Interviewer: The target is a bacterial DJ-1/PfpI family protein: MQIAVLIFDQVTALEAVVPYEVLSRLPLAQVTFVNERIGQVRCDTGRLALTADAVLDELPHPDVIVVPGGAGRHRHMGNGSVHRWLRSASHTATWVFGVGEGSLILAAAGVLHGRGVATSHDCLREEIERLGALPVQARAHIDGICATAADAASAVDLALEVARRTAGTEATDRIRDQLASLPTVIPAAGDRN

The starting design is a 63-residue minibinder: GMTFDEIYEKGKKMIEDGEEKLEIFRFLYQQYAKSNPEGDEETIKEFKEIYNEIRELWYESRQ

A model of the two together, with the target as the first chain:
């Protein structure tokens, strides 16, 4: 399964990395970070960099497309190479996965036209509607091939549901077990659900 | 269970029958889960090859 994770200058790292950390653990998964250029992009926090291993045209037909947001998202709202790649590549994708304002990039490309899109903020709702999508008051939502999460935290559960619909419950439970073996940052009994 | 040749031939037939891309890949993942409950690396490599071959056939069928 070929998974393209879009990254760009001023991306929110967590919105790319969270879907990556889940989906890369699927058996048979092959994940590539893609950008307009090979090499490093600087995340919106200023000190972290992510590396693109391929340019967009090297993955014209990914099975899964992951689109994060970030301060740099506004550069990809118009007719540029990311916009054109998303319009073309989405026709053969099994999943299109938007996180936070990454859903605005997808909507601007027309990929989310007529689709329900997870929003948790009224300002995103108006922009999503203007771009031809249907805002849903939810942290995560699936509509056809379109999977959208309102934030990086909600993207964990969304990516696990994409994994379950693709590879089944047993593969998803193994991913959960692998992630559960990692140290928790803020363990609280009431926050586990 | 199914052999690798049988898995490949069924994947081809699902493409020929016009089944959805996600359903074809679900079939491959189901066969993987039956064949490799222990996560053997050689079996992972063989299933990756079959997956990529079926994927390429699917794209050729859409042209």
């Amino acid at each position: 399964m070929q998974i393209a994770v879009l990254i760009f200058d001023q991306v929110t790292a967590l919105e790319a990395v969270v879907p990556y950390e889940v989906l890369s653990r699927l058996p048979l998964a092959q994940v590539t970070f893609v950008n307009e250029r090979i090499g490093q992009v600087r995340c919106d926090t200023g000190r972290l960099a992510l590396t693109a291993d391929a340019v967009l045209d090297e993955l014209p037909h990914p099975d899964v497309i992951v689109v994060p947001g970030g301060a740099g998202r506004h550069r990809h709202m118009g007719n540029g190479s990311v916009h054109r790649w998303l319009r073309s590549a989405s026709h053969t994708a099994t999943w299109v996965f938007g996180v936070g304002e990454g859903s605005l990039i997808l909507a601007a490309a027309g990929v989310l036209h007529g689709r329900g899109v997870a929003t948790s903020h009224d300002c995103l709702r108006e922009e999503i509607e203007r771009l031809g999508a249907l805002p849903v008051q939810a942290r995560a939502h699936i509509d056809g091939i379109c999977a959208t999460a309102a934030d990086a935290a909600s993207a964990v559960d969304l990516a696990l549901e994409v994994a379950r619909r693709t590879a089944g419950t047993e593969a998803t439970d193994r991913i959960r077990d692998q992630l559960a073996s990692l140290p928790t940052v803020i363990p609280a009994a009431g926050d586990r659900n | 269970g199914m052999t690798f040749d049988e898995i490949y031939e069924k994947g081809k037939k699902m493409i020929e029958d016009g089944e959805e891309k996600l359903e074809i890949f679900r079939f491959l993942y189901q066969q993987y889960a039956k064949s490799n409950p222990e996560g053997d690396e050689e079996t992972i490599k063989e299933f990756k090859e079959i997956y990529n071959e079926i994927r390429e056939l699917w794209y050729e069928s859409r042209q």

How does it sit?

Designer: Its second and third helices lie against the target. Binder Tyr29, Tyr32 and Phe47 cover the target's Pro27–Leu28 loop, while binder Lys21 and Arg55 form salt bridges with target Asp63. Every structure and outcome here is computed, not measured in a lab.

Interviewer: If this parent acquires p.Leu22Ile/p.Arg55Tyr, which way does binding move?

Designer: Sharply downward, the prediction says. Leu22 rests against target Thr94 and Thr166, and Arg55 bonds to target Gln2, His61 and Asp63. Tyrosine cannot form a salt bridge, but with no reliable pose emerging, the contacts cannot explain the drop.

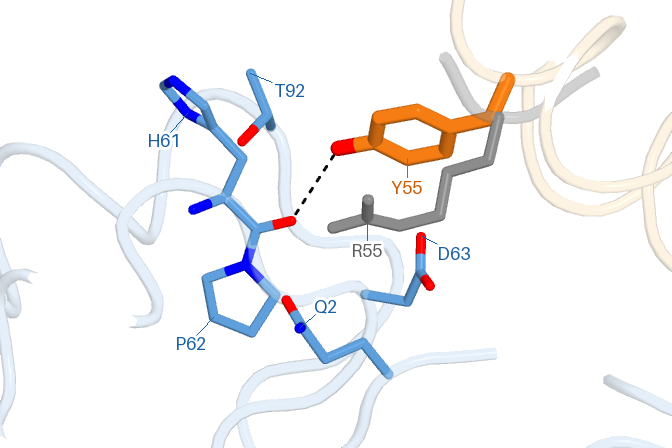
Binder p.Arg55Tyr near target Gln2, His61 and Asp63, with the old side chain gray, the new orange and target residues blue. Only one of the repeated predictions is pictured each time, with dashes for its possible hydrogen bonds; the description keeps to bonds found in a majority of the models.

Interviewer: Would p.Tyr29Ser/p.Asn52Lys tighten or loosen the grip?

Designer: Loosen it, as modelled. Serine still meets target Pro27 and Ala167, but loses tyrosine's contact with target Leu28 and Thr166 and its hydrogen bond to Pro27's backbone. Position 52 hardly participates either way, so I suspect the missing ring.

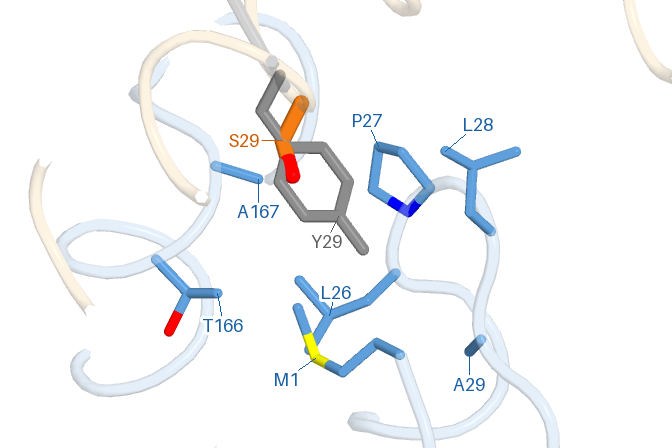
Binder p.Tyr29Ser beside target Pro27, Leu28, Thr166 and Ala167.

Interviewer: Is p.Leu22Gln/p.Tyr32Val harmful or helpful?

Designer: Harmful, by prediction. Gln22 hydrogen-bonds to target Thr94's backbone but leaves Thr166, while Val32 still touches target Pro27 and Leu28. The new bond may not repay the lost nonpolar surface, though either swap could be responsible.

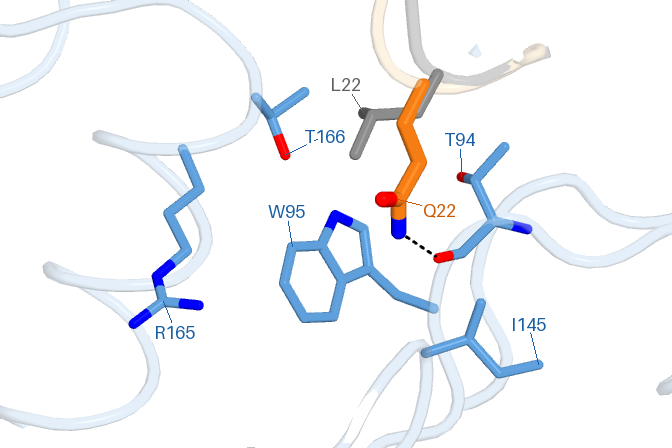
Binder p.Leu22Gln near target Thr94, Trp95 and Thr166.

Interviewer: Where does p.Lys21Leu/p.Tyr32His take binding?

Designer: The model points downward. His32 keeps tyrosine's packing partners. Leucine, however, has no charged tip to renew Lys21's salt bridge with target Asp63 or its bond to target Thr92's backbone, which is the likelier cost.

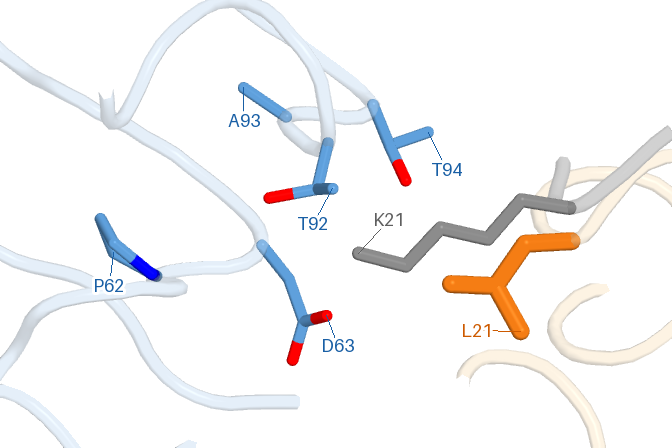
Binder p.Lys21Leu beside target Asp63, Thr92 and Thr94.

Interviewer: Is the grip tighter or looser with p.Tyr32Phe/p.Phe47Val?

Designer: Much looser, in the prediction. Both residues still meet target Leu28, but Phe32 loses target Pro27, and binder Lys48 slips off Leu28. Trading the ring at 47 for small, branched valine may leave this hydrophobic patch poorly filled.

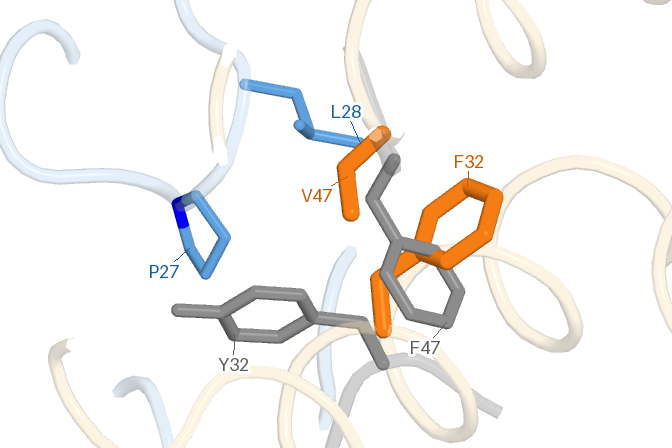
Binder p.Tyr32Phe/p.Phe47Val against target Pro27 and Leu28.

Interviewer: Does p.Asn36Gly/p.Arg55Lys help or harm?

Designer: It is expected to harm. Lys55 preserves the bonds to target Asp63 and His61 but misses Gln2, suggesting that arginine's broad, forked tip offers more than charge. Gly36 also gives up a faint touch on target Arg174 and may make the binder's loop floppier.

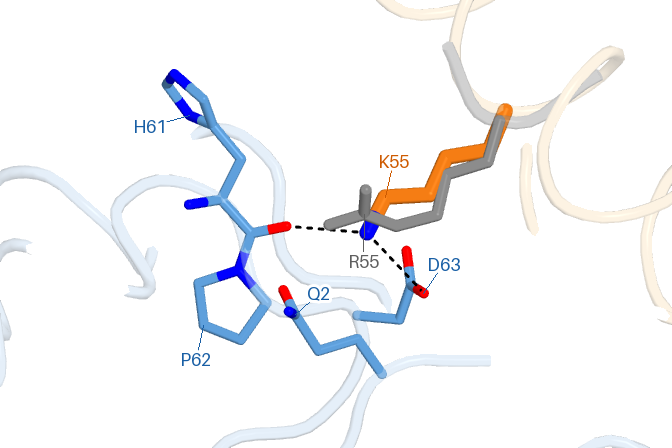
Binder p.Arg55Lys among target Gln2, His61 and Asp63.

Interviewer: Which direction with p.Tyr32Phe/p.Tyr59Val?

Designer: Predicted binding stays about flat, so the parent stands. Phe32 covers target Pro27 and Leu28 this time. Val59 retains only packing against target His61, losing Thr92 and the hydrogen bonds to His61 and Asp63. Both hydroxyls seem dispensable, which casts suspicion on Val47 in the earlier round.

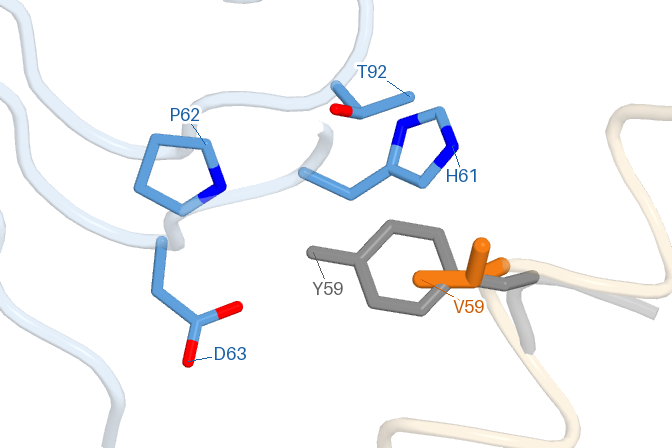
Binder p.Tyr59Val near target His61, Asp63 and Thr92.

Interviewer: What does p.Arg26Gln/p.Leu28Ile do to the grip?

Designer: It tightens in the model, and this becomes the parent. Gln26 keeps arginine's bond to target Arg165's backbone and its contact with Thr166. Binder Ile28 newly grazes the target's own Leu28. Removing a positive charge near Arg165 might ease repulsion, but neither swap is tested alone.

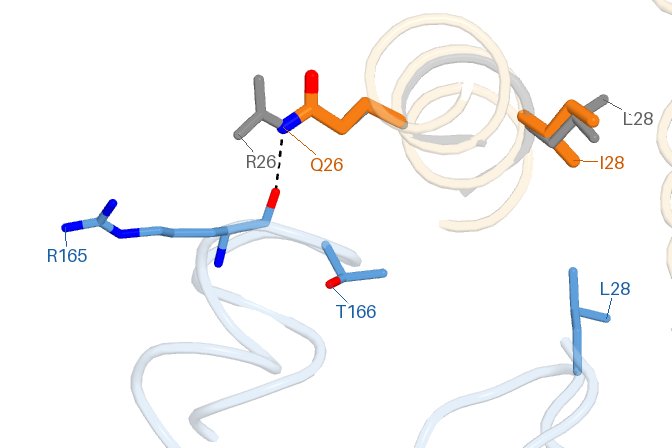
Binder p.Arg26Gln/p.Leu28Ile with target Leu28, Arg165 and Thr166.

Interviewer: Is p.Tyr29Gln/p.Ala33Val helpful or harmful?

Designer: Harmful, computationally. Val33 reaches further than alanine, meeting target Pro27, Glu170, Ala171 and Arg174. Gln29 keeps the bond to target Pro27's backbone but loses Met1, Leu28 and Thr166. Taken with the serine result, that suggests position 29 needs the ring's broad surface.

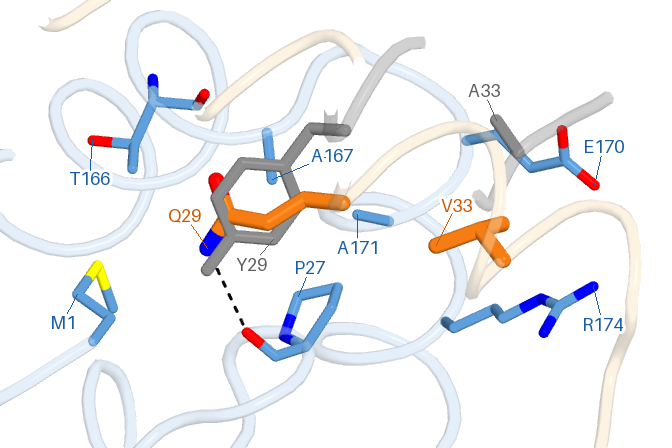
Binder p.Tyr29Gln/p.Ala33Val near target Pro27, Thr166, Glu170 and Arg174.

Interviewer: Suppose the parent acquires p.Gln26Leu/p.Tyr51Lys. Up or down?

Designer: Far down, as predicted. Leu26 cannot renew the bond to target Arg165. Lys51 gains a salt bridge with target Asp63 but abandons tyrosine's packing against Met1 and Leu28. The binder shifts, and its Lys21 loses target Asp63 and Thr92, so the new bridge may merely displace an existing one.

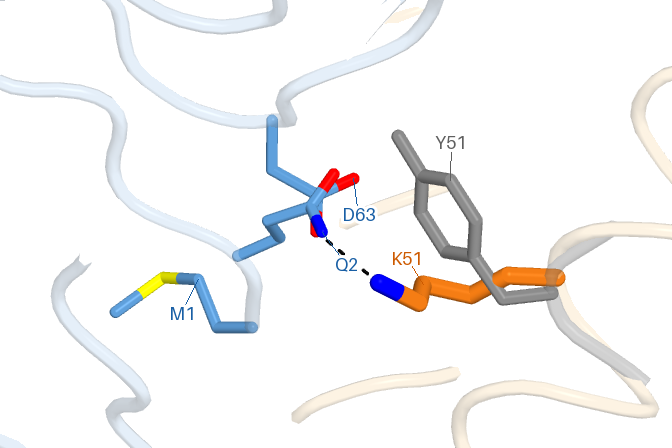
Binder p.Tyr51Lys near target Met1, Gln2 and Asp63, with the old binder laid onto the new pose.

Interviewer: Would p.Leu22Ala/p.Asn36Pro loosen or tighten the hold?

Designer: Loosen it greatly, the model says. In this parent Leu22 nestles against target Thr94, Trp95 and Thr166, whereas alanine only brushes Thr94, probably leaving a gap. Pro36 loses a marginal contact with target Arg174 and may also constrain the binder's loop.

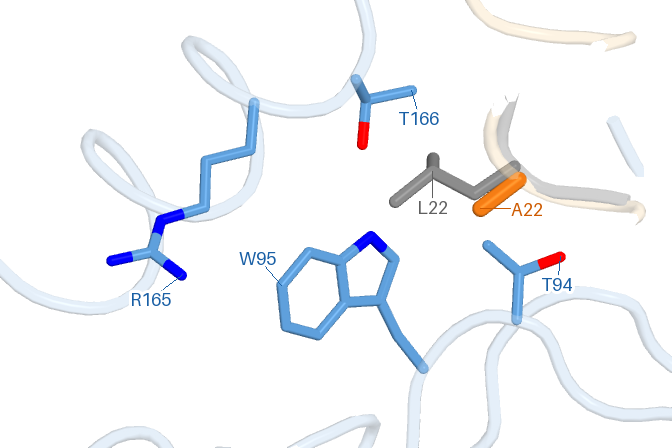
Binder p.Leu22Ala facing target Thr94, Trp95 and Thr166.

Interviewer: Harm or help from p.Phe25Val/p.Glu38Phe?

Designer: Predicted help, and both swaps carry forward. Position 25 goes from skimming target Asp63 and Thr94 to skimming Met1, Thr94 and Thr166. Phe38 has no stable partner, where glutamate grazed target Arg174. Binder Pro37 regains a backbone bond to Arg174, but binder Tyr29 loses its bond to target Pro27. These contacts don't clearly explain the gain.

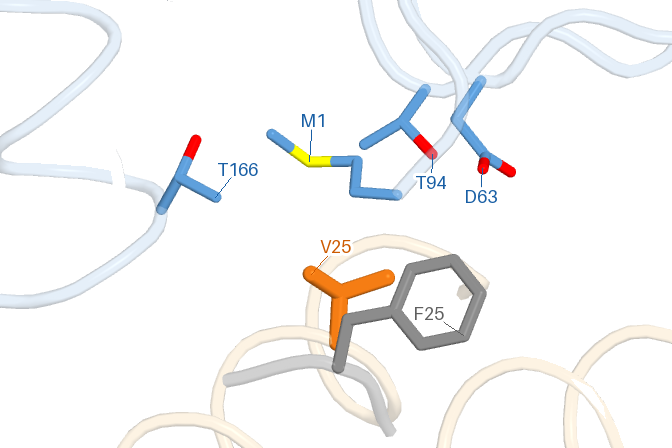
Binder p.Phe25Val near target Met1, Asp63, Thr94 and Thr166.

Interviewer: How does binding move with p.Tyr32Trp/p.Ile44Leu?

Designer: Downward, by computation. Leu44 sits more firmly on target Pro27, but Trp32 and binder Phe47 both lose target Leu28. The larger ring may fit this patch poorly, though the neighbouring swap could contribute.

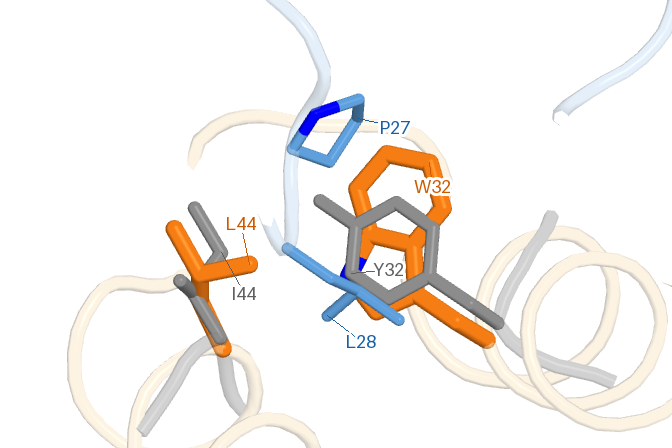
Binder p.Tyr32Trp/p.Ile44Leu beside target Pro27 and Leu28.

Interviewer: Tighter or looser with p.Phe47Ile/p.Tyr59Phe?

Designer: The predicted grip is far looser. Ile47 still touches target Leu28, and Phe59 keeps its packing against target His61 and Thr92, minus the hydrogen bond to His61. Binder Pro37 also loses target Arg174. Since dropping the hydroxyl at 59 is tolerated earlier, I suspect position 47, again stripped of its ring.

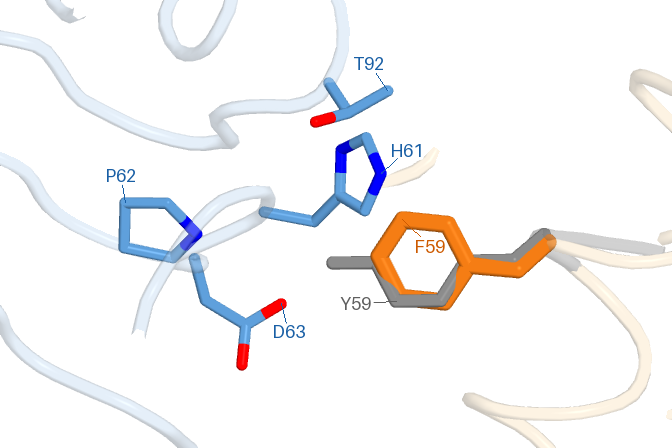
Binder p.Tyr59Phe near target His61, Asp63 and Thr92.

Interviewer: Is p.Tyr59Leu/p.Arg62Thr harmful or helpful?

Designer: Helpful, in the prediction, making it the new parent. Leu59 gives up the bond to target His61 but, unlike valine, reaches both His61 and Thr92. Thr62 lightly touches target Thr92, where arginine had no lasting contact. Nonpolar packing seems enough at 59, though the credit may be shared.

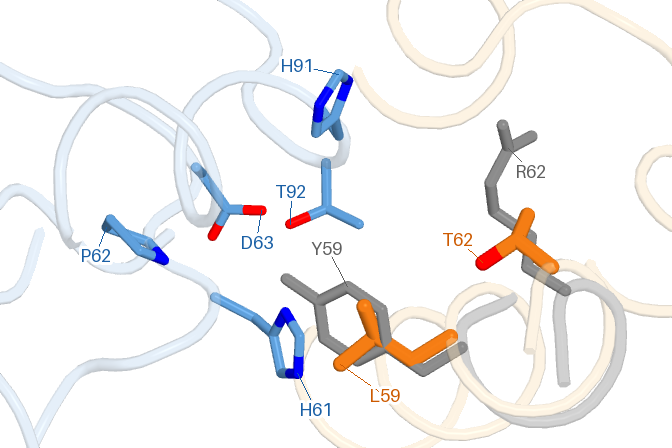
Binder p.Tyr59Leu/p.Arg62Thr beside target His61 and Thr92.

Interviewer: Which design comes out best overall?

Designer: That one, carrying p.Phe25Val/p.Arg26Gln/p.Leu28Ile/p.Glu38Phe/p.Tyr59Leu/p.Arg62Thr. It is predicted to bind far better than the start, with a confidently modelled interface. Its sequence is: GMTFDEIYEKGKKMIEDGEEKLEIVQFIYQQYAKSNPFGDEETIKEFKEIYNEIRELWLESTQ

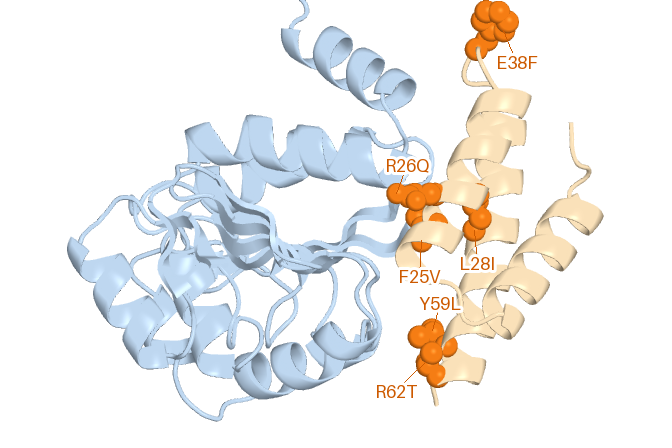
The final complex, with the target pale blue, the binder pale orange and side chains that differ from the start as orange spheres.

Interviewer: So what does this target want from a binder?

Designer: The swaps come in pairs, so single positions remain inferences. Over target Pro27 and Leu28, the predictions favor aromatic cover: Tyr29, Phe47, and tyrosine or perhaps phenylalanine at 32. Around target Asp63 they favor Lys21 and Arg55 for salt bridges, with Tyr51 packing against target Met1. They also favor Leu22 against target Thr94 and Trp95, a hydrogen-bond donor such as Gln26 for target Arg165's backbone, and Trp58 and Leu59 near target Thr92.

They weigh against shrinking 22, 29 or 47, removing the charge at 21 or 55, and adding lysine at 51. On this surface, a new polar bond seems a poor trade for established packing.